Antibody substitutions against the UPF0178 protein Helmi_09130

How does an antibody hold a surface made largely of loops and the end of a helix? This site on Helmi_09130, a UPF0178 protein from Heliobacterium modesticaldum, mixes carboxylates, amides and backbone groups with prolines and a tryptophan. A binder must cover the nonpolar parts while replacing the hydrogen bonds that the polar parts make with water. Every structure and outcome here is computed, and none is measured in an assay.

Target: MKLLIDADACPREVLRTSLELGRRFQVPVWTVASFNHVIASDRHVVVGGAAQETDIKVMNLAEPGDVAVTQDFGLAAMLIGKGVRCLGPSGRLYDAERIDLLLEERELKARFRRGGGRTKGPKKRTAEEDRRFAGALETLLREWNG

Starting Fv: VH: QVQLQESGPGLVKPSETLSLTCTVSGFSIKDEQWHWVRQAPGKGLEWLGVIFNTDAKTYNTPFTSRLTISVDTSKNQFSLKLSSVTAADTAVYYCARQEGSTIVHWGQGTLVTVSS VL: EIVLTQSPDFQSVTPKEKVTITCRASQSLRDNVHWYQQKPDQSPKLLIKHASTLLSGIPSRFSGSGSGTDFTLTINSLEAEDAATYYCQQTVKKRKTFGQGTKLEIK

Structure prediction before any mutation:
């Protein structure tokens, strides 16, 4: 098992926690980022600036039994189909049913906006989200450890 | 092509330390993960431990007090030390390379006999 | 500790027969089970990874199935060269375990 981080839009505290817990539980942590994004992980992979290059690289590196960290629902759906467990920056463990609901919500909000309505944008990241992420990741790593 | 070769004494006295080295060619020892597995005569495979990134190691629970796995990156080698051996430690010892999530490449194995 | 229990421990088999070997786990492995073949005086060889993925160069008469706690290795038309000991392995935990082995011999 390794921990794969989609680092391009990864909150700084999520990345720090992932590296810390990976070291504590002795799980390889690999980070994937666009050009000029350098991170001190067990393996740091830099991709070019072309659209979707990070997602493609994460998908290619992922293997059944890995854990991935991403906020991209499209990538998470593909990884789950490959037997990879996906954890969002909010501490949410995705499954196929949850991904479908999130994609439906996004489409409903987009349709509402095309009809002239307004929706709220995403909230700013909170300390509670950081704690939930750390707790969720630790739970997965304790299961691996145990 | 990955090649792994075990080397070390084939005979070790009881209470002494069993010491083996795995020489790796075709790949850097810094890549993937590196395992030790043993097989007592006529018995099944027993996983001993794994090392990656020279410092990250996990040992099978019965061996945590006696087993040390280490890496020499300058020689592209990793090693096994098993202290306080008994006749129960007589086995063929394999070094192996994990590729992705599974062990794919195995050394040919070396028999170590623990006897007076 | 995850215990893997194989059945049978030993089987005497006739060429061209279908052979089935089972691996049962003490807890769910999802699909993180792998099968190895070890011929007499040889190192183990990986046949199948993740329950059902056949490795390149392995004959198509070998197949794997199962998920959760019950897994099967099948040899659809046994050949004499398939006389070996077969092991399942789990990788769902950081400490790996092997099944006790299943020895196949030719009648």
């Amino acid at each position: 098992m390794k921990l794969l981080i989609d680092a391009d839009a990864c909150p700084r505290e999520v990345l720090r926690t992932s590296l810390e817990l990976g070291r504590r539980f002795q799980v390889p942590v690999w980070t994937v980022a666009s050009f000029n994004h350098v991170i001190a992980s067990d393996r740091h992979v830099v991709v070019g600036g072309a659209a979707q290059e990070t997602d493609i690289k994460v998908m290619n590196l992922a293997e059944p039994g890995d854990v991935a960290v991403t906020q991209d629902f499209g990538l998470a759906a593909m990884l789950i189909g490959k037997g990879v467990r996906c954890l969002g920056p909010s501490g949410r463990l995705y499954d196929a049913e949850r991904i479908d609901l999130l994609l439906e919500e996004r489409e409903l909000k987009a349709r509402f906006r095309r009809g002239g309505g307004r929706t709220k944008g995403p909230k700013k990241r909170t300390a509670e989200e950081d704690r939930r992420f750390a707790g969720a990741l630790e739970t997965l790593l304790r299961e691996w450890n145990g | 092509q990955v090649q792994l070769q075990e080397s070390g004494p084939g005979l070790v006295k009881p209470s002494e330390t069993l010491s083996l080295t795995c020489t790796v060619s075709g790949f850097s020892i810094k890549d993937e993960q590196w395992h030790w597995v043993r097989q007592a005569p006529g018995k099944g495979l027993e996983w001993l431990g794994v090392i990656f990134n020279t410092d990250a190691k996990t040992y099978n629970t019965p061996f945590t007090s006696r087993l040390t796995i280490s890496v020499d990156t300058s020689k592209n080698q990793f090693s096994l030390k098993l202290s306080s051996v008994t006749a129960a430690d007589t086995a063929v010892y394999y070094c192996a390379r994990q590729e992705g999530s599974t062990i794919v490449h195995w050394g040919q194995g070396t028999l170590v006999t623990v006897s007076s | 500790e995850i215990v893997l229990t194989q059945s049978p421990d030993f089987q005497s088999v006739t060429p061209k027969e279908k052979v089935t070997i089972t691996c049962r786990a003490s807890q769910s492995l999802r699909d993180n089970v792998h099968w190895y073949q070890q011929k007499p005086d040889q190192s183990p060889k990986l046949l199948i990874k993740h329950a059902s993925t056949l490795l390149s160069g392995i004959p198509s008469r070998f197949s794997g199935s199962g998920s959760g706690t019950d897994f099967t290795l099948t040899i659809n038309s046994l050949e004499a060269e398939d006389a070996a000991t077969y092991y399942c392995q789990q990788t769902v935990k950081k400490r790996k375990t092997f099944g006790q082995g299943t020895k196949l011999e030719i009648k």

H: and L: mark the antibody's heavy and light chains, each numbered sequentially; residues without a prefix belong to the target. Each variant is compared with its parent, the best design so far.

Q: L:His50 rests against Pro64. L:Lys94, in CDR-L3, lies along Trp144 and Asn145, pairing backbones with the first and hydrogen-bonding to the second. Where does L:H50I + L:K94W land relative to the parent?

A: Far below it, in the prediction. No reliable binding arrangement emerges. Tryptophan may suit lysine's polar surroundings poorly, but either substitution could be responsible.

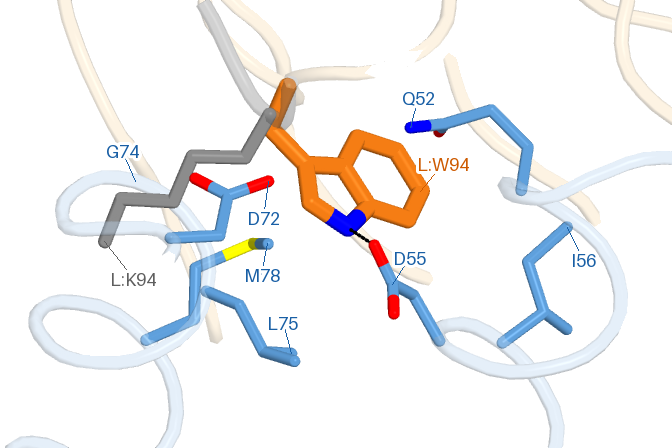
L:K94W near Gln52, Asp55 and Leu75, with the parent laid onto the new pose (old side chain gray, new orange, target blue). In every panel, a dashed line is a polar contact in that particular model; a bond that most other predictions lack is treated as absent in the text.

Q: L:Arg30, in CDR-L1, lies against Arg85 despite their like charges. Does L:R30D + L:K94R, which also replaces the lysine at Trp144 and Asn145, sacrifice predicted binding strength?

A: Yes, a great deal. The model cannot place the antibody with confidence, even though aspartate offers Arg85 an opposite charge and arginine keeps lysine's charge.

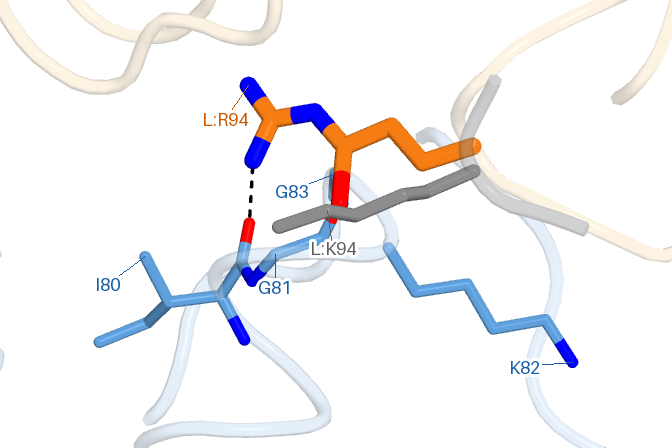
L:K94R near Ile80, Gly81 and Lys82, with the parent laid onto the new pose.

Q: L:R30Q changes only the arginine beside Arg85. In which direction, if any, does binding move?

A: Downward: predicted binding deteriorates sharply, again without a dependable pose. Arginine apparently supplies something that outweighs the repulsion, though its contacts do not reveal what.

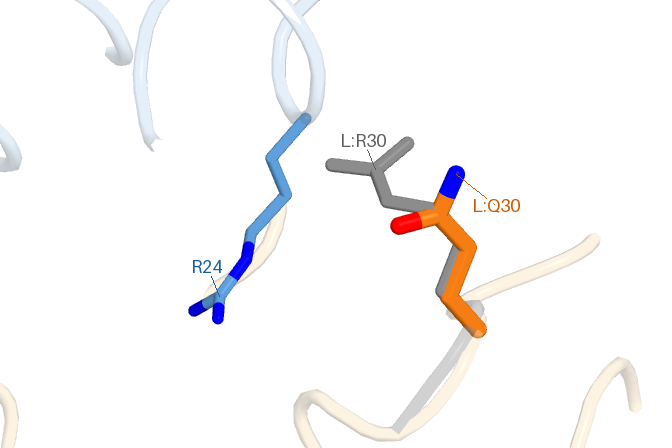
L:R30Q near Arg24, with the parent laid onto the new pose.

Q: H:Asn53, in CDR-H2, hydrogen-bonds to Asp42, and L:Lys96 grazes Trp144. Does H:N53Y + L:K96M gain or lose affinity?

A: It is predicted to lose heavily. The tyrosine lies against Asp42 and bonds to its backbone, while the methionine finds no lasting partner. H:Phe52 leaves Gln26 and Pro28 for Asp42, so the bulkier ring may displace the loop, although the two substitutions are not tested separately.

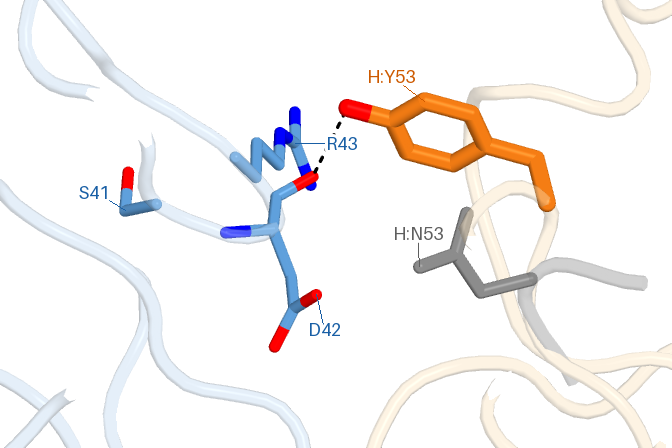
H:N53Y with Ser41, Asp42 and Arg43.

Q: H:Lys57, also in CDR-H2, bonds to Gln26 through its own backbone. Where does H:K57T land relative to the parent?

A: Above it in predicted binding, so it becomes the parent. Threonine keeps the same backbone bond, leaving the gain unexplained by contacts.

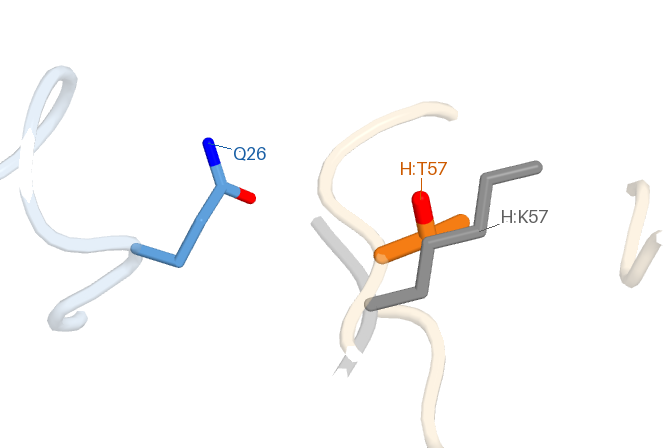
H:K57T beside Gln26.

Q: L:Lys93 hydrogen-bonds to the backbone of Glu143 and leans on Trp144 and Gly146. Does L:K93A sacrifice binding strength?

A: Yes, predicted strength falls steeply, and the pose becomes uncertain. A methyl group can neither reach as far nor donate a hydrogen bond, which probably loosens the hold on the helix end.

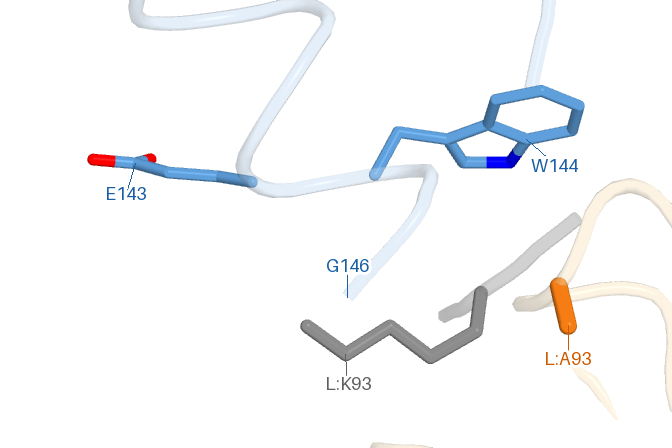
L:K93A with Glu143, Trp144 and Gly146.

Q: L:Asn32, in CDR-L1, only brushes Pro64 and Gly65, as L:Val92 does Trp144. Which way, if any, does L:N32L + L:V92K move binding?

A: Upward: computed binding improves slightly, and both substitutions carry forward. Leucine settles against Pro64 and Gly65, while lysine merely skims Glu143 and Trp144. Nonpolar contact with the proline ring is a plausible contributor, but this pair cannot assign the credit.

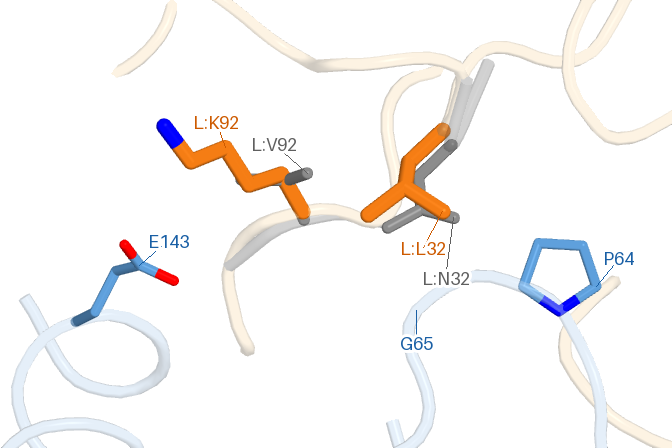
L:N32L + L:V92K with Pro64, Gly65 and Glu143.

Q: L:Lys92 hardly reaches Glu143 and Trp144. Does L:K92R gain or lose affinity?

A: Neither; predicted affinity is about the same, and the parent stays. Arginine lies against Glu143 and forms a salt bridge with it. The cost of taking water from both charges may offset their attraction.

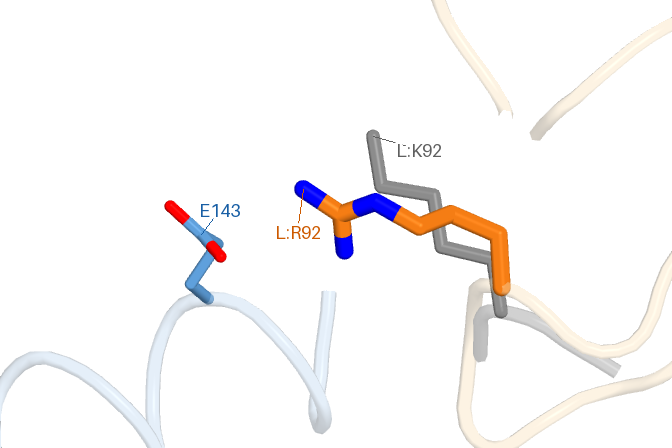
L:K92R beside Glu143.

Q: H:Asp55 makes glancing contact with Arg23, and H:Gly100, in CDR-H3, with Glu63. Where does H:D55G + H:G100T land?

A: Far below the parent, as modelled. Threonine touches and hydrogen-bonds to Glu63, and the new glycine has no stable contact. Meanwhile H:Phe52 loses Val27, and H:Asn53 loses its bond to Asp42. Adding one glycine and removing another may reshape both loops, at a cost that the new contacts cannot repay.

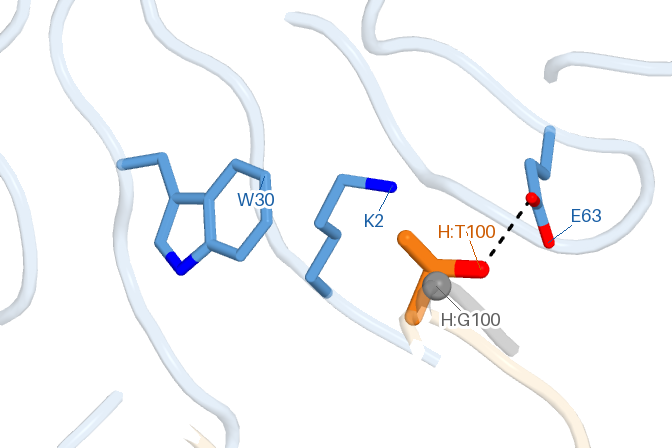
H:G100T with Lys2, Trp30 and Glu63.

Q: H:Ala56 has no persistent target contact, and L:Lys92 still skims Glu143 and Trp144. Does H:A56S + L:K92R sacrifice binding strength?

A: No, predicted strength improves slightly, making this the parent. Arginine again bridges to Glu143, L:Lys94 gains a bond to the Phe25 backbone, and H:Thr57 loses its bond to Gln26. Since arginine alone is neutral, serine or the combination seems to matter, yet serine makes no lasting contact that would explain it.

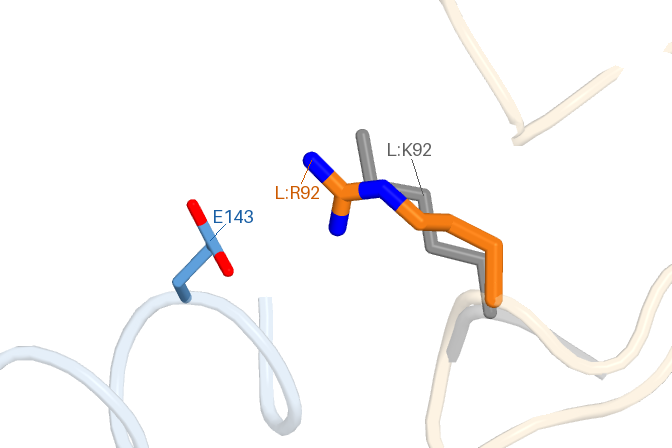
L:K92R, made alongside H:A56S, beside Glu143.

Q: H:Thr57 now only grazes Gln26, while L:Arg92 pairs with Glu143. In which direction, if any, does H:T57Y + L:R92G shift binding?

A: There is no clear predicted change, so the parent stays. Tyrosine brushes Gln26, glycine brushes Trp144, and the salt bridge disappears. This again suggests that the bridge is worth little, unless tyrosine compensates.

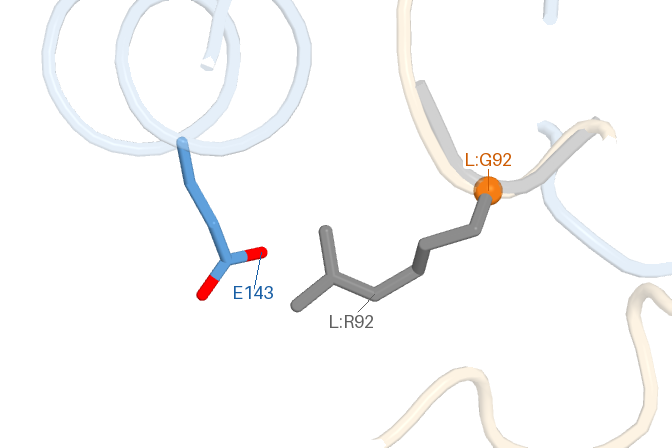
L:R92G beside Glu143.

Q: L:Lys94 now hydrogen-bonds to Gln26, Asn145 and the backbones of Phe25 and Trp144. Does L:K94Q gain or lose affinity?

A: It loses predicted affinity. Glutamine preserves much of the network, but bonds to Gln26 at the backbone and no longer lies against that residue. Lysine's reach and charged tip probably serve this cluster of oxygen atoms better.

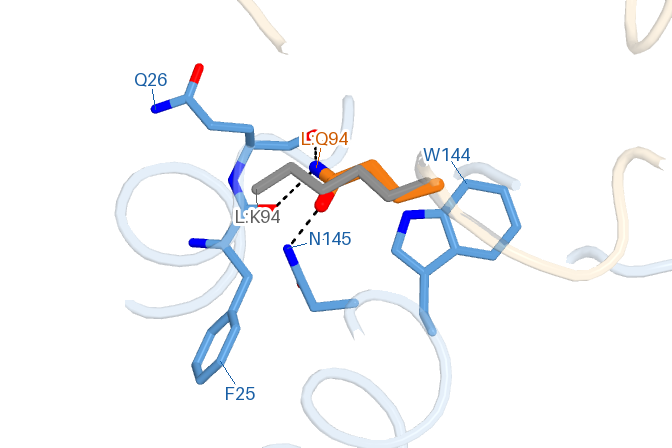
L:K94Q with Phe25, Gln26, Trp144 and Asn145.

Q: L:Arg30 sits near Arg85, and L:Lys93 bonds to the Glu143 backbone. Where does L:R30F + L:K93W land relative to the parent?

A: Below it, by prediction. Phenylalanine finds no steady partner. Tryptophan keeps the Glu143 bond and rests on Trp144, but neighbouring L:Lys94 loses its bonds to Phe25 and Gln26. The large ring may disturb CDR-L3, though losing the arginine could also account for the decline.

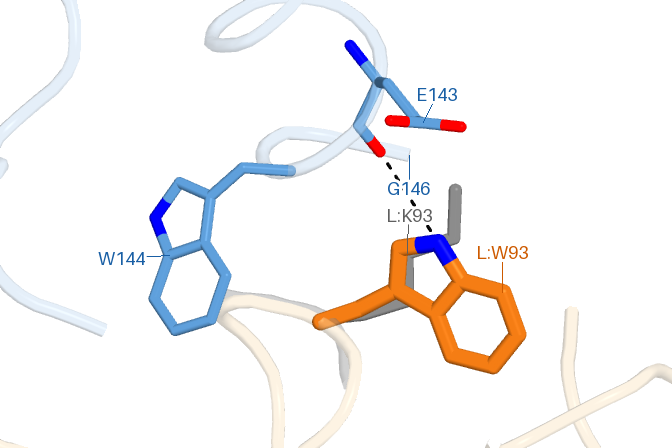
L:K93W with Glu143, Trp144 and Gly146.

Q: L:Leu32 covers Pro64 and Gly65. Does L:L32S sacrifice binding strength?

A: Yes, predicted strength drops. Serine loses hold of that loop, and L:Lys94 gives up its bonds to Phe25 and Gln26. Salt bridges gained elsewhere do not make up the difference, which supports a role for leucine's nonpolar bulk.

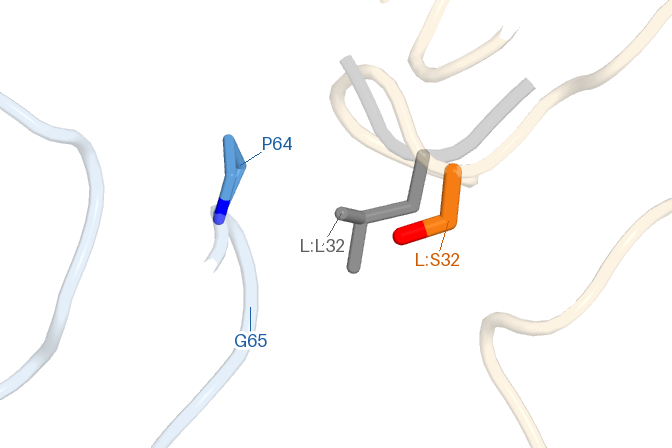
L:L32S beside Pro64 and Gly65.

The best design overall carries H:A56S + H:K57T + L:N32L + L:V92R. Its predicted binding is far better than that of the starting Fv, and its interface is modelled with confidence.

Final Fv: VH: QVQLQESGPGLVKPSETLSLTCTVSGFSIKDEQWHWVRQAPGKGLEWLGVIFNTDSTTYNTPFTSRLTISVDTSKNQFSLKLSSVTAADTAVYYCARQEGSTIVHWGQGTLVTVSS VL: EIVLTQSPDFQSVTPKEKVTITCRASQSLRDLVHWYQQKPDQSPKLLIKHASTLLSGIPSRFSGSGSGTDFTLTINSLEAEDAATYYCQQTRKKRKTFGQGTKLEIK

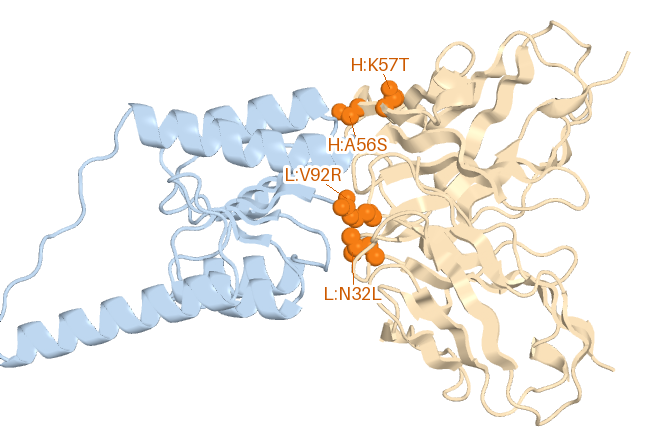
The final complex, with the target pale blue, the antibody pale orange and side chains that differ from the start as orange spheres.

What does this target want? At the helix end, the predictions favor long hydrogen-bond donors: L:Lys93 for the Glu143 backbone, and L:Lys94 to link Trp144 and Asn145 with Phe25 and Gln26. Over Pro64 they favor nonpolar L:Leu32, accompanied by L:His50. They also favor keeping L:Arg30 despite nearby Arg85.

In the heavy chain, the favored design places aromatic H:Phe52 across Gln26, Val27 and Pro28, with small polar H:Asn53 at Asp42 and H:Ser101 at Glu63, though none is varied alone. Threonine is preferred to lysine at H:57, while L:92 appears tolerant.

The predictions argue against shortening L:Leu32 or L:Lys93, neutralizing L:Arg30 or L:Lys94, and accepting new contacts that pull H:Phe52 from its place.